Mutations in a nanobody against a putative DNA-binding transcriptional regulator

Our target was a putative DNA-binding transcriptional regulator from Enterobacteriaceae: MGWQTRMLELRDKQLIGTNHYHQIRSTLFMMMEWDAEIRERIGVLNYIQQRTGISRSVIAEVLSALRKREYIQMNKGKLVSVTRLPDDY

The starting nanobody, numbered sequentially rather than by an antibody scheme, was: QVQLVESGGGLVQAGGSLRLSCAASGRTDGTLVAGWFRQAPGKEREFVAVVLLNVPDTDYAHSVKGRFTISRDNAKNTVYLQMNSLKPEDTAVYYCAVNDGGSPSPRLDYWGQGTQVTVSS

Here is the predicted structure of the unmutated complex.
């Protein structure tokens, strides 16, 4: 199942708004500018929740979709890298 | 801007305990991450512990895991480091640091002046 298809399914079920994806995307880019020593010690889902207030289930679905397309790399819930993040879906 | 003041350092015998405090003042409404770091003479500063201030998430350097506990009291704008089973190799100046949540900066932007911890054998 493709990335865009999954995001459209979530939107169609009213589980994710367009602004939520952009908030998550912006937060991921910001985290990549952190020193790796700190970035790789903080749970990426927890930090996004703290910064955005988006529900944990929505953040988890977006992160899962991004991981499946290899747009991001995670290890034990920590953000390792971001290759590219789609502008939209 | 945020001001940080560490306290609670001192001289303690090996096996003892100390509790460090990091009191934050100023514009703290945007701080999301706090950490403890230490620097021994002649060595580079090293990570000790980190905490998210508004959700439960902590991590520790391997060398202190199980002996040190980071915590926070958001009502007092204070972060703590409980240090148990202290060893001479824990001797260092301990610094706290927080991010500026109102800035896109990825770094811990504010640092205290440090508190000395000395562990004698």
């Amino acid at each position: 199942m493709g990335w865009q298809t999954r995001m459209l399914e979530l939107r169609d079920k009213q589980l994710i708004g367009t602004n939520h994806y952009h908030q998550i995307r912006s937060t991921l880019f910001m985290m990549m500018e952190w020193d790796a020593e700190i970035r790789e010690r903080i749970g990426v889902l927890n930090y996004i929740q703290q910064r955005t207030g988006i529900s944990r289930s929505v953040i988890a679905e977006v992160l899962s979709a991004l991981r499946k397309r290899e747009y991001i790399q995670m290890n034990k819930g920590k953000l390792v890298s971001v290759t590219r993040l789609p502008d939209d879906y | 801007q945020v001001q940080l003041v560490e306290s609670g350092g001192g001289l303690v015998q090996a096996g003892g305990s100390l509790r460090l405090s990091c009191a934050a003042s100023g514009r703290t409404d945007g701080t999301l991450v706090a950490g403890w770091f230490r620097q021994a003479p002649g060595k580079e500063r090293e990570f000790v512990a980190v905490v998210l201030l508004n959700v439960p998430d902590t991590d520790y350097a391997h060398s202190v895991k199980g002996r040190f506990t980071i915590s926070r009291d958001n009502a007092k704008n204070t972060v703590y480091l409980q240090m148990n089973s202290l060893k001479p190799e824990d001797t260092a100046v301990y610094y706290c640091a927080v991010n500026d949540g109102g800035s896109p900066s990825p770094r811990l932007d504010y640092w205290g002046q440090g508190t000395q911890v000395t562990v004698s054998s």

All structures and outcomes here came from computation, not from experiment.

1. The binder was first altered by tyrosine in place of Asp59 and lysine in place of Pro106. Its predicted grip was greatly loosened. Asp59, in CDR2, had formed a salt bridge with the target's Arg41, while Pro106, in CDR3, had rested against the target's Glu33 and Trp34. The variant could not be placed reliably, and this pairing did not separate the two effects.

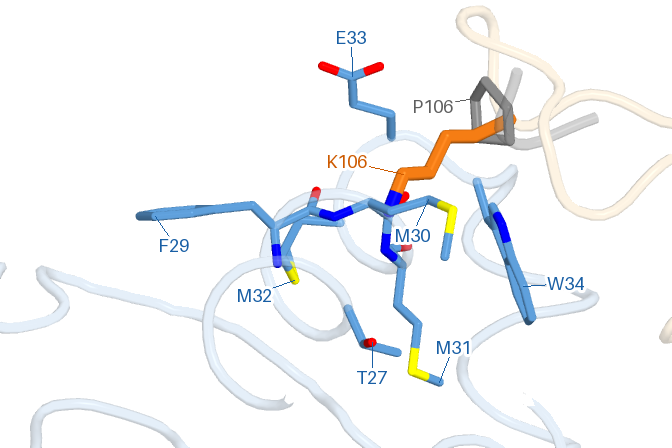
Lysine (orange) in place of Pro106 (gray), overlaid on the earlier pose, with target residues including Glu33 and Trp34 in blue. Throughout, dashed lines are the polar contacts of just the one model drawn; the discussion ignores those that don't recur across predictions.

2. With isoleucine in place of Gly101 and glycine in place of Ser105, the modelled interface became neither clearly stronger nor weaker. In CDR3, position 101 traded a backbone hydrogen bond to the target's Arg51 for packing against it, perhaps an even exchange. Position 105 only grazed the target either way, and neither mutation was kept.

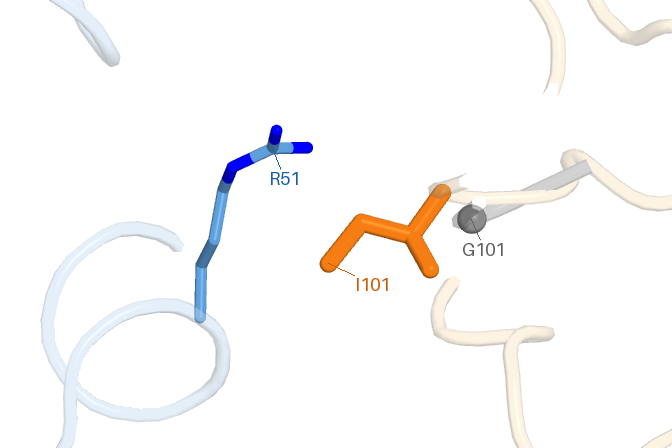
Isoleucine in place of Gly101, with the target's Arg51.

3. Put simply, methionine in place of Leu32 and isoleucine in place of Leu53 left predicted binding about as before. Methionine, similarly hydrophobic, preserved CDR1's packing against the target's Tyr47, Gln50 and Arg51. Position 53, in CDR2, bonded to that glutamine through its backbone, which isoleucine did too. The starting design stayed.

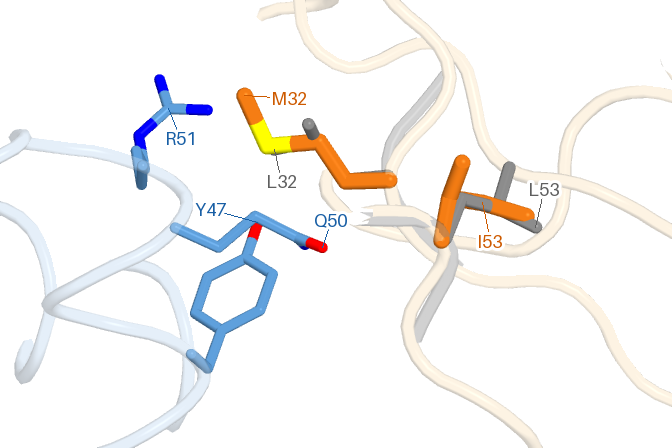
Methionine in place of Leu32 and isoleucine in place of Leu53, with the target's Tyr47, Gln50 and Arg51.

4. The binder next received lysine in place of Leu32 and isoleucine in place of Pro104. Its computed hold was loosened. Lys32 still met the target's Tyr47 and Gln50 but no longer its Arg51, plausibly because like charges repel. Position 104, in CDR3, remained at the fringe, though it may have contributed.

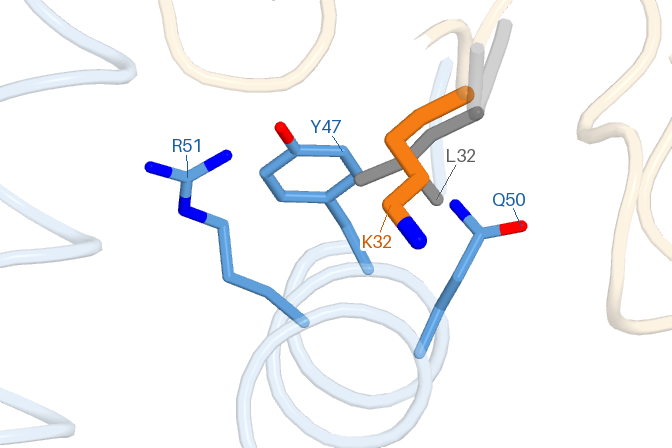
Lysine in place of Leu32, with the target's Tyr47, Gln50 and Arg51.

5. With phenylalanine in place of Leu32 and alanine in place of Asp59, the predicted interface became far weaker. No dependable pose emerged. Alanine could not replace the salt bridge to the target's Arg41, and a rigid ring may have fitted poorly where leucine had sat.

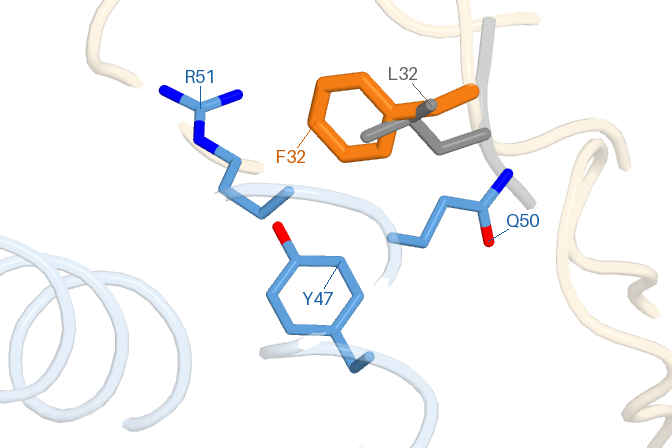
Phenylalanine in place of Leu32, with the target's Tyr47, Gln50 and Arg51.

6. Tyrosine in place of Leu32, on its own, was predicted to make the binder stick less tightly. Tyr32 kept contact with the target's Gln50 and Arg51 but lost its Tyr47, and the binder's Gly101 gave up its hydrogen bond to that arginine. The ring was perhaps too bulky here.

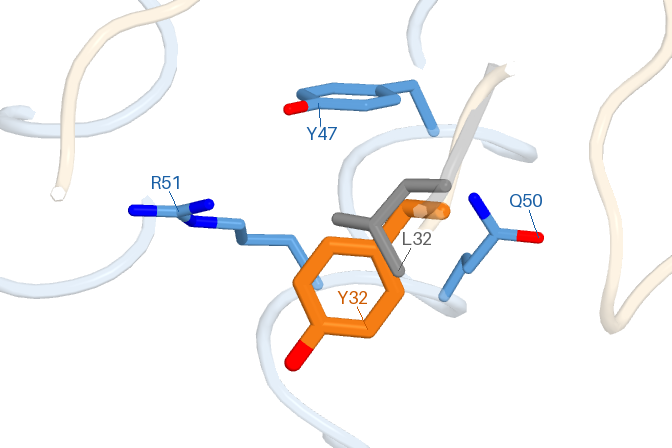
Tyrosine in place of Leu32, with the target's Tyr47, Gln50 and Arg51.

7. The binder was then altered only by tyrosine in place of Asp59. Its modelled grip slackened drastically, leaving no trustworthy pose. This mutation was thus harmful without the first variant's lysine, which suggested that the negative charge facing the target's Arg41 was an anchor.

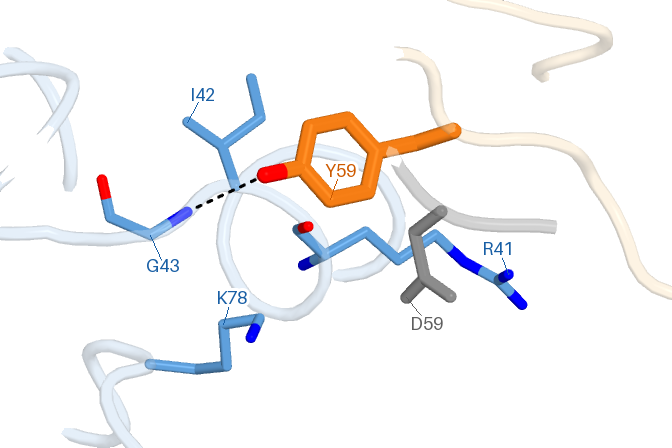
Tyrosine in place of Asp59, with the target's Arg41, Ile42 and Gly43.

8. With aspartate in place of Leu52 and alanine in place of Pro106, the computed interface became much weaker, and its geometry uncertain. Leu52, in CDR2, had lain against the target's Ile42, Asn46 and Tyr47. Burying a charge there was probably costly, although losing the proline ring beside the target's Trp34 could also have mattered.

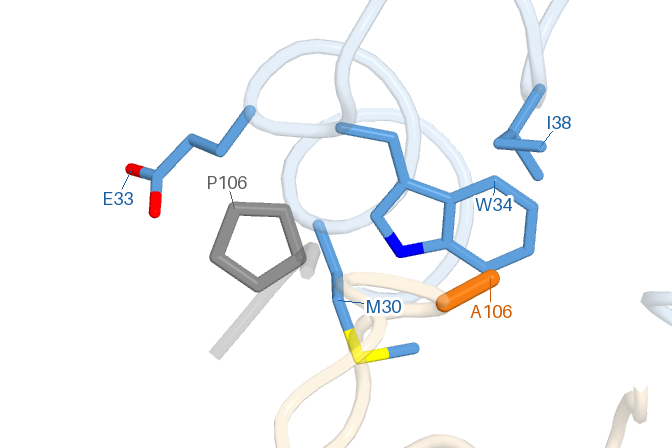
Alanine in place of Pro106, overlaid on the earlier pose, with the target's Met30, Glu33, Trp34 and Ile38.

9. In short, tyrosine in place of Val50 was predicted to make the binder stick far less tightly. This small CDR2 residue had nestled against the target's Ile42. There may have been no room for a ring, but no reliable pose was available to confirm that.

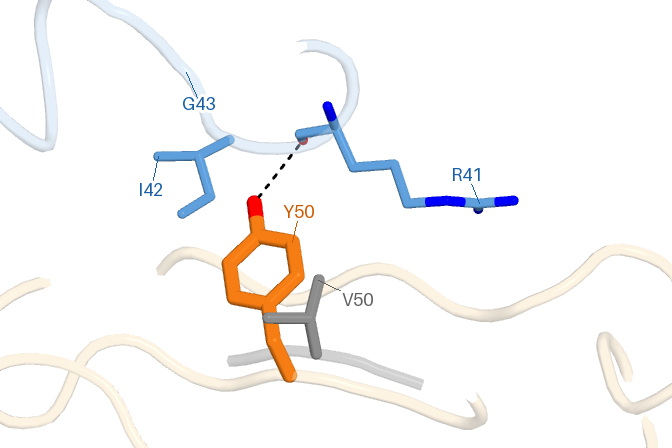
Tyrosine in place of Val50, with the target's Arg41, Ile42 and Gly43.

10. The binder was altered by glutamate in place of Leu32. Its predicted grip was thereby tightened. Glu32 retained the backbone bond to the target's Gln50 and the packing against its Tyr47 and Arg51, adding a hydrogen bond to the tyrosine and a salt bridge to the arginine. The carboxylate apparently satisfied polar partners that leucine could only lean on. The binder's Val33 also reached the target's Trp34. This became the best design so far.

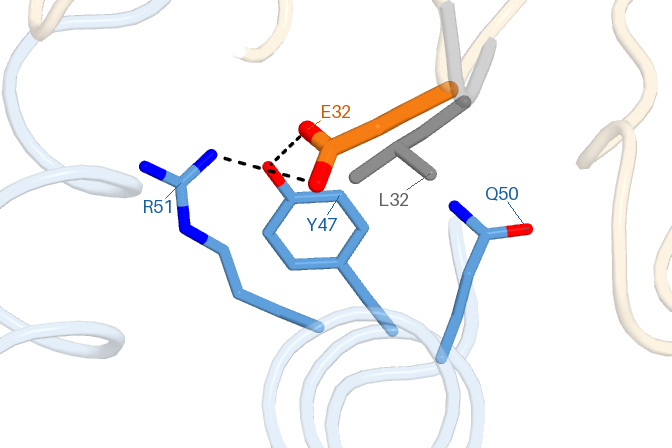
Glutamate in place of Leu32, with the target's Tyr47, Gln50 and Arg51.

11. With proline in place of Glu32, glycine in place of Asp59 and methionine in place of Pro106, the modelled interface became far weaker. No convincing pose remained. The acids paired with the target's Arg51 and Arg41 were both gone, a likely cause, although the change beside its Glu33 could not be excluded.

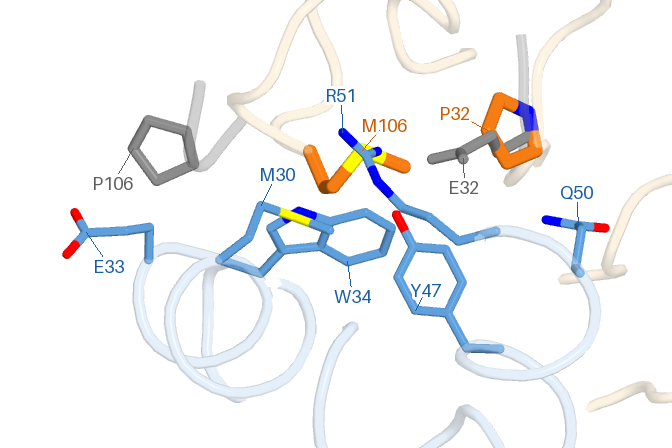
Methionine in place of Pro106 and proline in place of Glu32, overlaid on the earlier pose, with target residues including Glu33, Trp34, Tyr47 and Arg51.

12. Valine in place of Leu53 and lysine in place of Ser105 were together predicted to make the binder stick more tightly. The contacts did not readily explain why. Val53 kept the backbone bond to the target's Gln50, and position 105 went from brushing the target's Trp34 to brushing its Glu33, perhaps with some charge attraction. The binder's Pro106 gained contact with the target's Met30 but lost a backbone bond to its Asp35. Both mutations were carried forward.

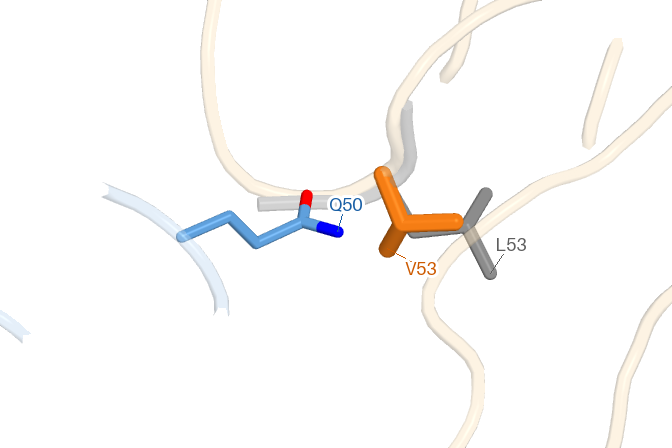
Valine in place of Leu53, with the target's Gln50.

13. The binder then received phenylalanine in place of Leu52, leucine in place of Pro106 and tyrosine in place of Leu108. Its computed hold tightened, and its pose shifted. Phe52 stayed on the target's Ile42 but exchanged Asn46 and Tyr47 for Ile38 and Arg41. Leu106 kept the target's Trp34, left Met30 and Glu33 for Ile38, and bonded backbone to backbone with Asp35. Position 108 moved from the target's Trp34 to its Glu37 and Ile38. Larger side chains converging on that isoleucine may have outweighed the loss of the binder's Glu32 bonds to the target's Tyr47 and Gln50. All three mutations were kept, and none could be credited alone.

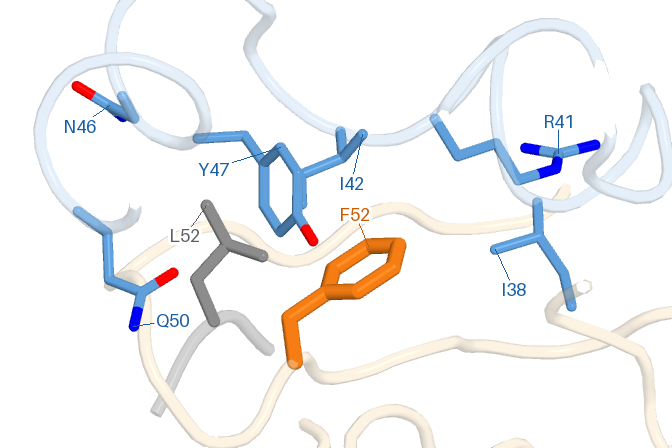
Phenylalanine in place of Leu52, with target residues including Ile38, Arg41 and Ile42.

14. With arginine in place of Tyr108, the predicted interface became much weaker, and the binder found no reliable position. Tyrosine had covered the target's Glu37 and Ile38. You might have expected arginine to suit the glutamate, but the ring's packing seemed to matter more.

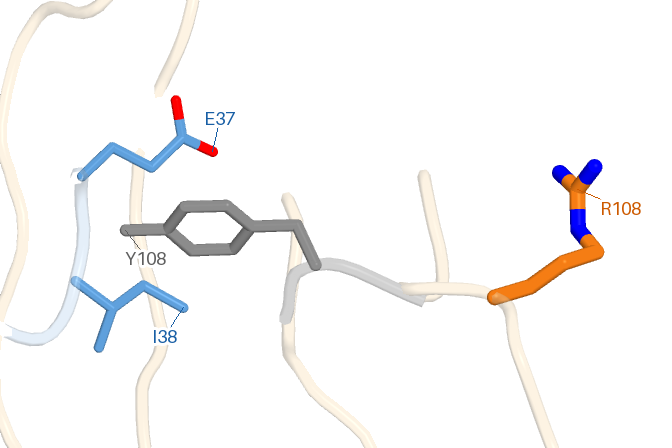
Arginine in place of Tyr108, overlaid on the earlier pose, with the target's Glu37 and Ile38.

15. Put simply, glutamate in place of Phe52 made the modelled binder stick far less tightly. Of the ring's target partners, Ile38, Arg41 and Ile42, only the last remained. The binder's Val55 and Asp57 also lost packing, and hydrogen bonds regained elsewhere did not compensate. A charge presumably suited this largely hydrophobic patch poorly.

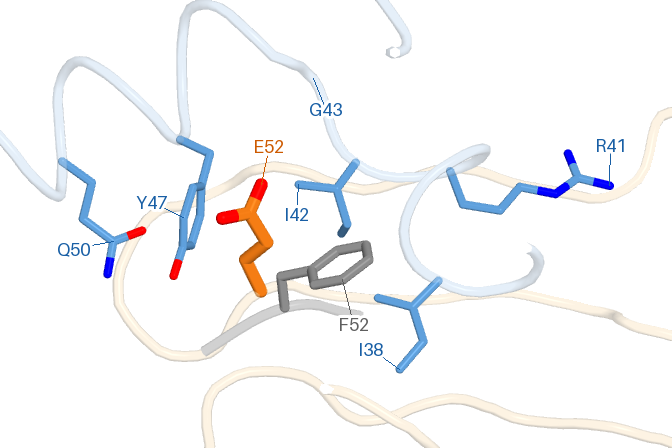
Glutamate in place of Phe52, with target residues including Ile38, Arg41 and Ile42.

16. The binder was altered by methionine in place of Phe52. Its predicted grip was greatly loosened. Met52 touched the target's Ile42 and Tyr47 but missed its Ile38 and Arg41, and the binder's Asp57 lost a hydrogen bond to the target's Asn46. Hydrophobicity alone appeared insufficient in this pose without the broad, flat ring.

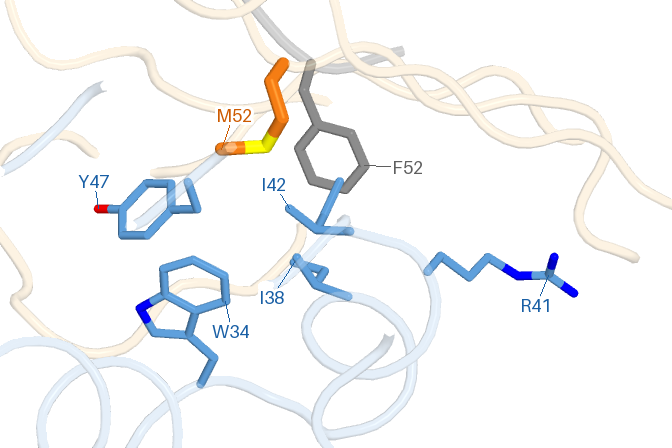
Methionine in place of Phe52, with target residues including Ile38, Arg41, Ile42 and Tyr47.

The best design overall was variant 13, predicted to bind far better than the start. It carried Glu32, Phe52, Val53, Lys105, Leu106 and Tyr108: QVQLVESGGGLVQAGGSLRLSCAASGRTDGTEVAGWFRQAPGKEREFVAVVFVNVPDTDYAHSVKGRFTISRDNAKNTVYLQMNSLKPEDTAVYYCAVNDGGSPKLRYDYWGQGTQVTVSS

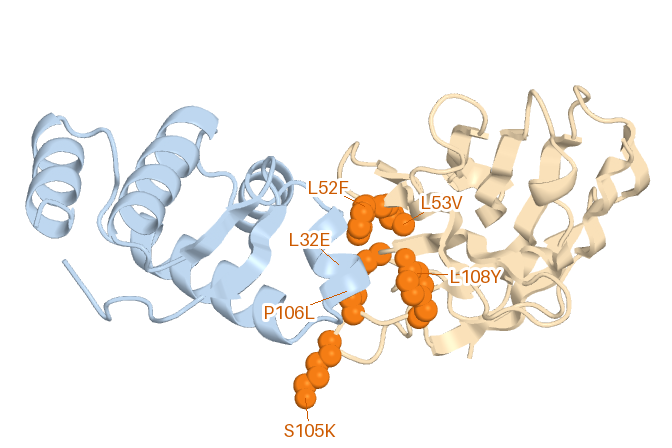
The final complex, with the target pale blue, the binder pale orange and side chains differing from the start as orange spheres.

So what did this target want? The predictions favored hydrophobic cover for its Trp34, Ile38 and Ile42, supplied by aromatic rings at binder positions 52 and 108, leucine at 106 and valines at 33 and 55. Around that core they favored polar partners: the binder's Asp59 paired with the target's Arg41, its Asp57 bonded to the target's Gly43 and Asn46, and its Lys105 ended in a salt bridge with the target's Glu33. Glutamate at binder position 32 helped in the earlier pose but was not among the final contacts. The predictions argued against removing the acid at 59, putting a bulky tyrosine at 32 or 50, and trading the rings at 52 or 108 for charged or flexible side chains.